Side-chain swaps in a nanobody against an IS110-like transposase

The target is the transposase IS110-like N-terminal domain-containing protein from Oscillospiraceae, possibly a single domain of it: MNPLYVGIDISSSSNVVYFMKPDGTKHSCFPVSNSLDGARLLSNRIVSAITSESLTDLIIGLEATSVYGDSLVCFLREDGNLAPYNKKIHSIPTRLKSSWMLT

The starting nanobody, numbered sequentially along its chain, is the first template: QVQLQESGGGLVQPGGSLRLSCAASGRISRYHPMSWFRQAPGKEREFVAVAGRYGGGGFYADSVQGRFTVSRDDAKNTVYLQMNSLKPEDTAVYYCAINMRTSSGRAERYWGQGTQVTVSA

Co-folded model of the target and the binder:
């Protein structure tokens, strides 16, 4: 398995997204709004990164502690834009997310 | 199966423009991402652009940001690359790519045959 790692730090005002390469190095970090437009931007940025890194596997971790995260999880699970990839979506503990998302 | 056919390459002077096209045929849908890569002599194939879904525009390698524009016509299953302000370092074979699943469910990337772009000083 050689995945793009996507970590999402969800808050009431905005979401911060971190991309990490399979070798553990940071790819990018950017905000997305807590909205359908933000979810669509995230989807497009995932496709951009997975394409440029020549990957086919996708591991998405979210902090599963808020209602704001539930909408995004539902979107990502059903998103046809991500259907060509072997994706897994996981809840992650805050402590592991911080370690995983270090610059 | 899917087949990709690139066209629109050629010889152009620095500062010039070209528009590449890539038509996809076969069992594809708007959900199959289409992208552009290029390979200069003696170098590895590198990402150039991918068309965004949801009307989000395109995403680009840093070296072409602001000069190249990618777009997609889903009705024709065709992706385009408008290349402006061309530089000698843009000289390469440009490849179209599409990501799909095989019948066994394995995710794979499929490539066209490529079209040559030459920017001569």
């Amino acid at each position: 398995m050689n995945p793009l790692y996507v970590g999402i730090d969800i808050s009431s005002s905005s979401n911060v997204v971190y991309f990490m390469k399979p070798d553990g190095t940071k790819h990018s970090c950017f905000p997305v709004s807590n909205s359908l437009d933000g979810a669509r931007l995230l989807s497009n940025r995932i496709v951009s990164a997975i394409t440029s890194e020549s990957l086919t596997d996708l591991i998405i971790g979210l902090e599963a502690t808020s209602v704001y995260g539930d909408s995004l999880v539902c979107f990502l699970r059903e998103d046809g834009n991500l259907a060509p990839y072997n994706k897994k979506i996981h809840s992650i503990p805050t402590r592991l997310k911080s370690s995983w998302m270090l610059t | 199966q899917v087949q990709l056919q690139e066209s629109g390459g050629g010889l152009v002077q620095p500062g010039g423009s070209l528009r590449l096209s890539c038509a996809a045929s076969g069992r594809i849908s708007r959900y199959h991402p289409m992208s552009w890569f290029r390979q200069a002599p003696g170098k590895e194939r590198e990402f150039v652009a991918v068309a965004g879904r949801y009307g989000g525009g395109g995403f680009y390698a840093d070296s072409v940001q602001g000069r190249f524009t990618v777009s997609r016509d889903d009705a024709k299953n065709t992706v385009y690359l408008q290349m402006n302000s061309l530089k000698p370092e843009d000289t390469a074979v440009y490849y179209c790519a599409i990501n799909m699943r095989t019948s066994s469910g394995r995710a794979e990337r499929y490539w066209g045959q490529g079209t040559q772009v030459t920017v001569s000083a």

All structures and effects here are a model's predictions, plausible but untested by experiment.

We begin with G105Y, predicted to be unfavorable for binding the target. The binder's G105, in CDR3, only grazes target N86, and with tyrosine there the model cannot place the nanobody reliably. The loop may lack room for a ring or need glycine's flexibility. The template keeps glycine.

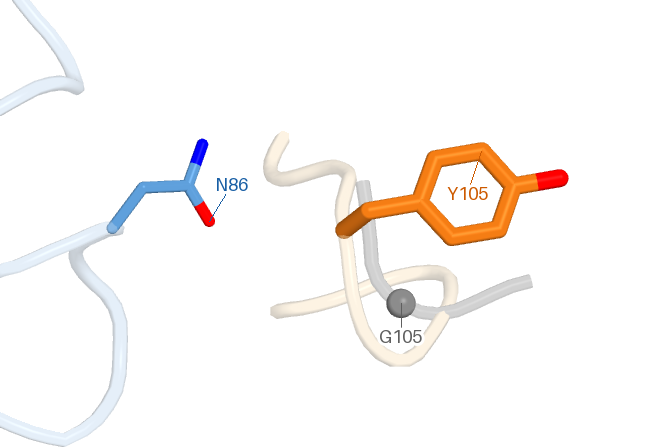
G105Y near target N86, with the variant overlaid on the earlier pose, the old side chain gray, the new one orange and the target residue blue. The close-ups each come from a single predicted structure, whose polar contacts are dashed; a bond that most other predictions lack is treated as absent in the text.

Judged against the template, A107P confers greatly improved predicted binding. Alanine at this CDR3 position only brushes target T56, P84 and N86, whereas proline rests against T56, Y85 and N86. Its ring adds nonpolar surface and restricts the backbone, which probably holds the loop in a shape that fits. This variant becomes the template.

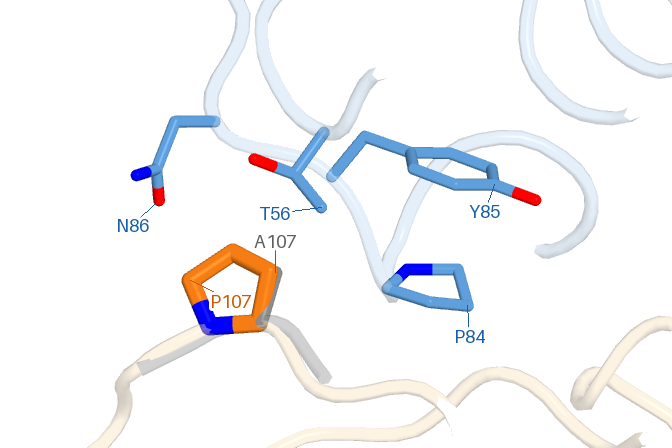
A107P with target T56, P84, Y85 and N86.

With G105K, modelled binding weakens. Lysine, like glycine, makes only glancing contact with target N86, so the contacts do not explain the decline. Since tyrosine and lysine both do worse, the loop may depend on a backbone conformation that glycine adopts most easily. G105 stays.

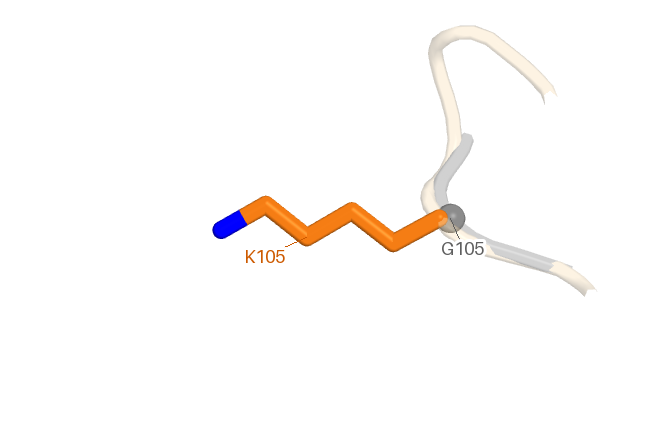
G105K, with no target residue close enough to be drawn.

It seems that P107S, placed in the template, is strongly unfavorable to predicted binding. Serine still touches target T56 and forms a hydrogen bond to the P84 backbone, but gives up Y85 and N86. The binder's R101 also loses its hydrogen bonds to target N86 and the A83 backbone. Proline likely organizes the loop beyond its own position, and it is retained.

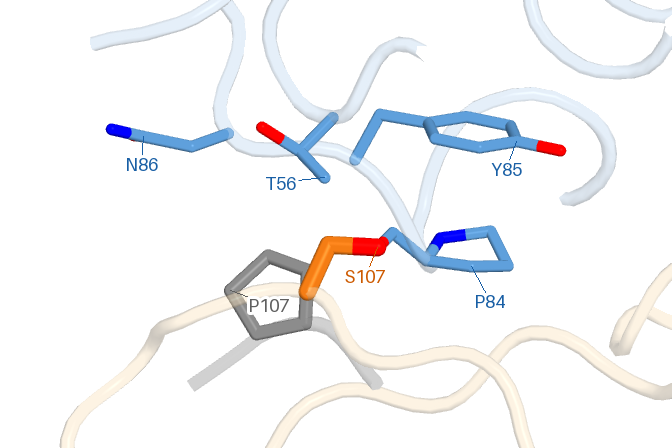
P107S with target T56, P84, Y85 and N86.

Adding Y31E to the binder should make binding weaker, according to the model. Both side chains at this CDR1 position lie against target G80, and binder Y54 even gains contact with target S43. The contacts offer no clear cause, though a negative charge may be unwelcome so near target D79. The swap is dropped.

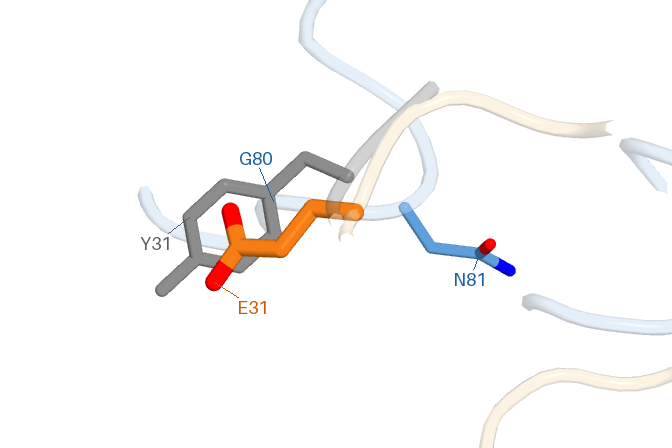
Y31E with target G80 and N81.

For P33V, the prediction is essentially no effect on binding. The binder's P33, in CDR1, sits against a hydrophobic patch of target V47, P84 and Y85. Valine keeps V47 and Y85 but loses P84. Nearby, binder Y31 reaches target A83, binder Y54 reaches S43, and the backbone hydrogen bond of binder R53 moves from target N44 to N81. Another small nonpolar residue apparently serves about as well, and the template keeps proline.

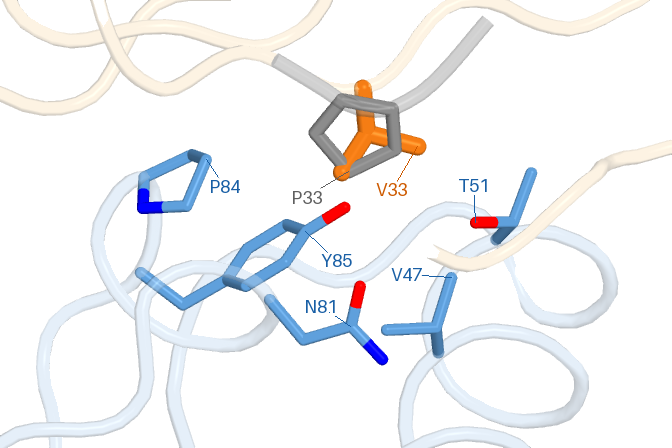
P33V with target V47, T51, N81, P84 and Y85.

Compared with the template, P33D confers sharply diminished binding in the model. Proline's fit against target V47, P84 and Y85 gives way to a complex with no dependable arrangement. Aspartate is small too, but burying its charge against this patch would mean shedding water with little in return. The swap is discarded.

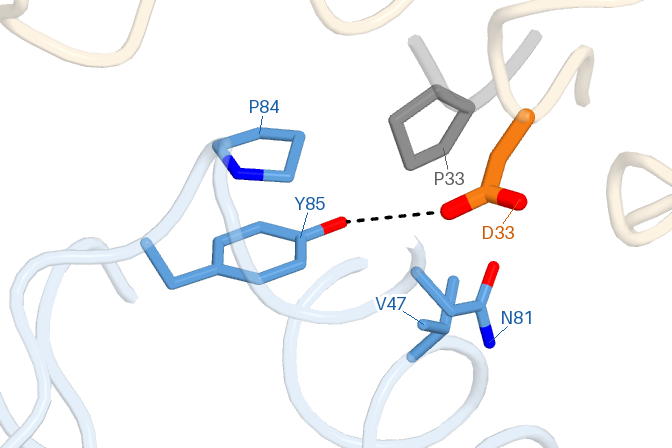
P33D with target V47, N81, P84 and Y85.

With F59I, predicted binding weakens greatly. The binder's F59, in CDR2, spreads across N44, R45 and S48 on a target helix, while isoleucine reaches only S48. Hydrophobicity alone seems insufficient here, as a shorter, branched side chain cannot cover the same surface as a flat ring. F59 remains.

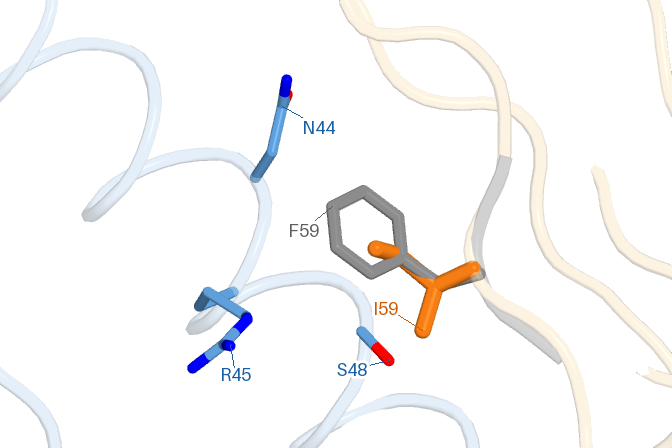
F59I with target N44, R45 and S48.

Y54N, once in the template, appears highly unfavorable to computed binding. The binder's Y54, also in CDR2, lays its ring against target R40, F75 and N81 and forms a hydrogen bond to D79. With asparagine, the model finds no convincing binding arrangement. An amide can form hydrogen bonds, but it probably lacks the reach and surface needed here. Tyrosine is kept.

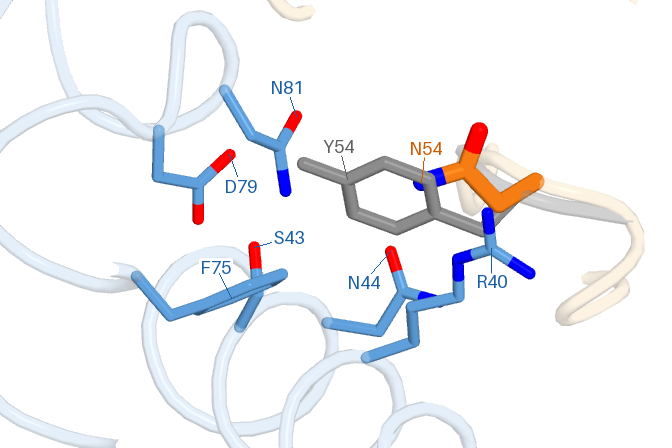
Y54N with target R40, S43, N44, F75, D79 and N81.

Introducing P33F is expected to make binding much weaker. Phenylalanine keeps target V47 and P84 and adds N81, but loses Y85, and binder P107 comes away from target T56. Binder Y31 gains contact with target A83, and binder Y54 with S43 and D79, without rescuing the variant. Given that valine is tolerated, the ring is probably too large and shifts the surrounding fit. Proline stays.

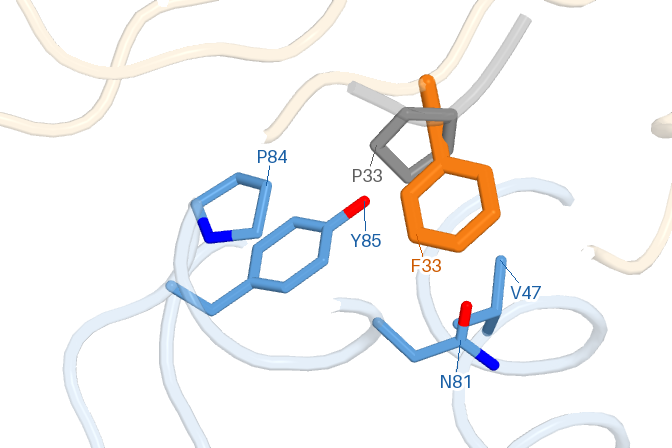
P33F with target V47, N81, P84 and Y85.

G52L is predicted to be favorable for binding the target. The binder's G52, in CDR2, hardly meets target N44, whereas leucine settles against both N44 and V47. In exchange, binder V50 loses target S48, and binder F59 loses N44 and R45. Leucine likely fills a gap beside the helix, with enough nonpolar contact to outweigh those losses. This variant becomes the template.

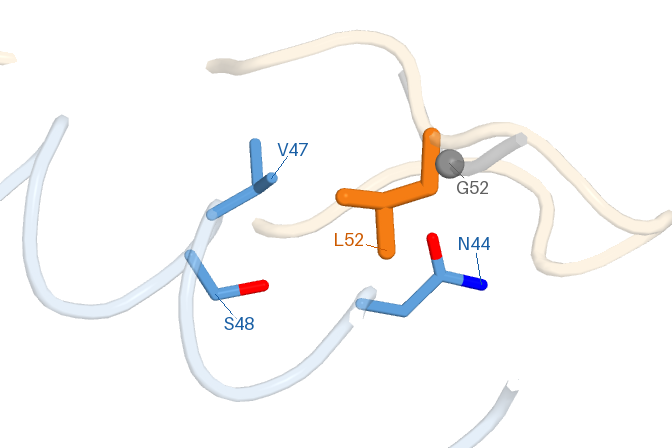
G52L with target N44, V47 and S48.

Judged against this template, Y31N confers no appreciable change in predicted binding. Asparagine touches target G80 just as tyrosine does. The aromatic ring therefore seems dispensable, and the earlier result with glutamate may reflect charge more than loss of the ring. The template retains Y31.

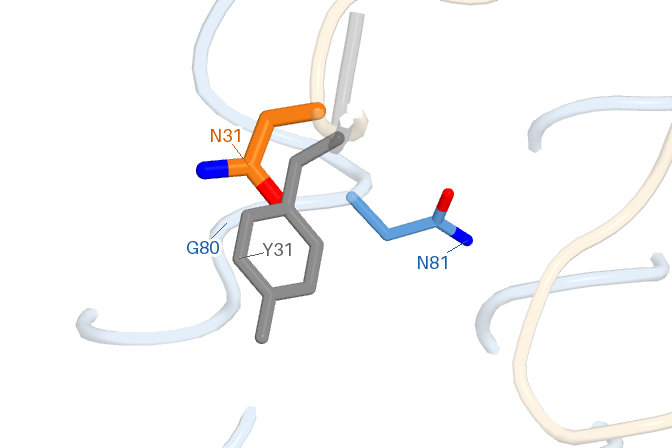
Y31N with target G80 and N81.

With R53S, modelled binding holds about steady. The backbone hydrogen bond from this CDR2 residue to target N44 survives, and serine forms a hydrogen bond to N81 where arginine leaned against it. Binder P33 loses target P84. Arginine's salt bridge to target D79 in the starting design is already absent from the template, which may be why its charge is expendable. R53 is left in place.

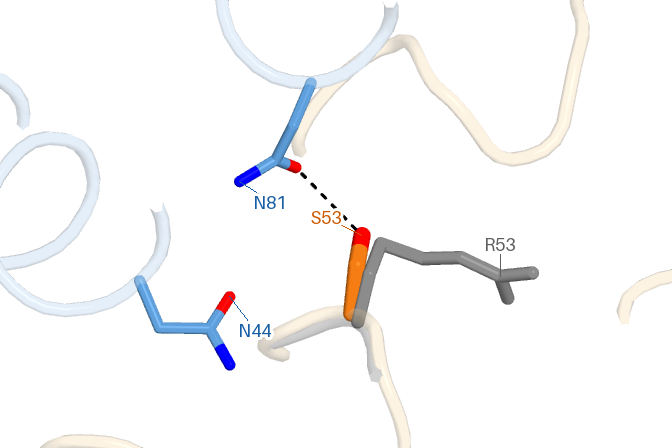
R53S with target N44 and N81.

It seems that S35D is strongly unfavorable to predicted binding. Serine, in CDR1, only skims target T51, while aspartate presses against it, and binder H32 gains target P84. However, binder P107 loses target Y85, and binder R109 loses its hydrogen bonds to target S54 and the T51 backbone. A charge in this probably sheltered position may be costly and may disturb CDR3. Serine is retained.

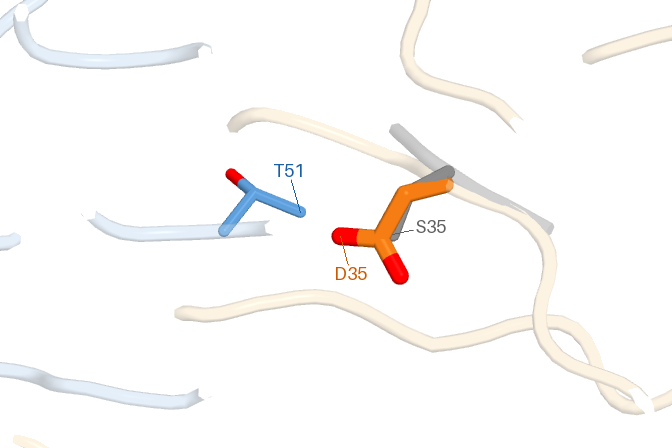
S35D with target T51.

Adding Y31T should leave predicted binding little different. Threonine keeps the contact with target G80 and adds a hydrogen bond to its backbone, while binder H32 gains target P84. Binder R109 again loses its bonds to target T51 and S54, so that loss alone is unlikely to explain S35D. Gains and losses may cancel here, and the template is unchanged.

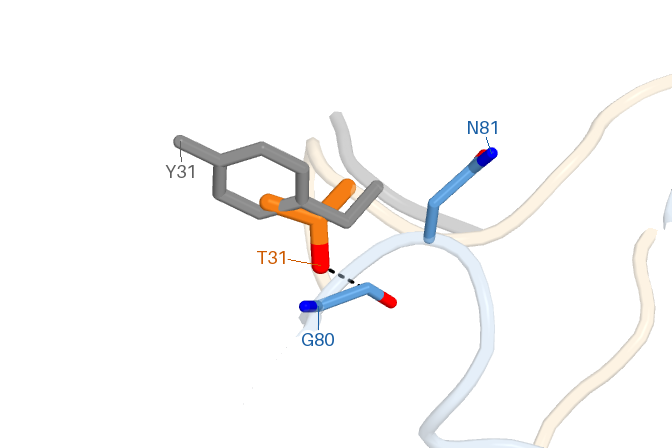
Y31T with target G80 and N81.

For Y54K, the predicted effect on binding is very unfavorable. In this template, binder Y54 contacts target R40 and N81 and forms a hydrogen bond to D79. Lysine holds no stable contact, and the binder's framework residue F37 loses target T51. Although lysine could in principle pair with D79, it is flexible, lacks a ring and may be repelled by R40. Tyrosine stays.

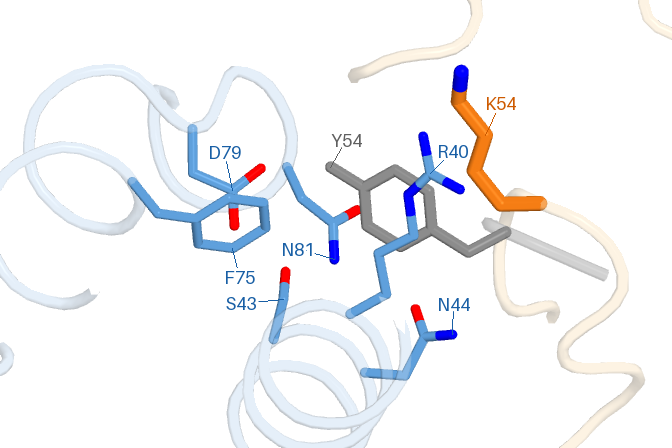
Y54K with target R40, S43, N44, F75, D79 and N81.

The best design carries A107P and G52L. It is predicted to bind far better than the start, with a confidently modelled interface, and its sequence is: QVQLQESGGGLVQPGGSLRLSCAASGRISRYHPMSWFRQAPGKEREFVAVALRYGGGGFYADSVQGRFTVSRDDAKNTVYLQMNSLKPEDTAVYYCAINMRTSSGRPERYWGQGTQVTVSA

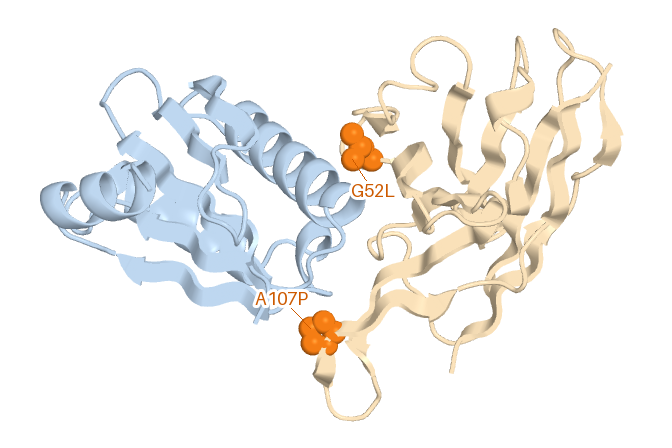
The whole final complex, with the target pale blue, the binder pale orange and the side chains that differ from the start as orange spheres.

The predictions favor a binder that covers both the target helix bearing R40 to S52 and the stretch from D79 to N86. Against the helix, they favor leucine at binder position 52 for target N44 and V47, and phenylalanine over isoleucine at 59. Binder position 54 does best with tyrosine, whose ring meets target R40 and N81 while its hydroxyl can bond to D79. The target's P84 and Y85 region suits compact nonpolar residues, with proline or valine at binder position 33 and proline at 107.

Binder F37, F47 and V50 against target T51, N99 against Y85, and the hydrogen bonds of binder R101 and R109 complete the modelled interface, though these residues are never swapped. Binder position 31 accepts neutral polar side chains and 53 accepts serine, without predicted gain. The predictions argue against acidic residues at binder positions 31, 33 and 35, a bulky ring at 33, serine at 107, asparagine or lysine at 54, and tyrosine or lysine in place of G105.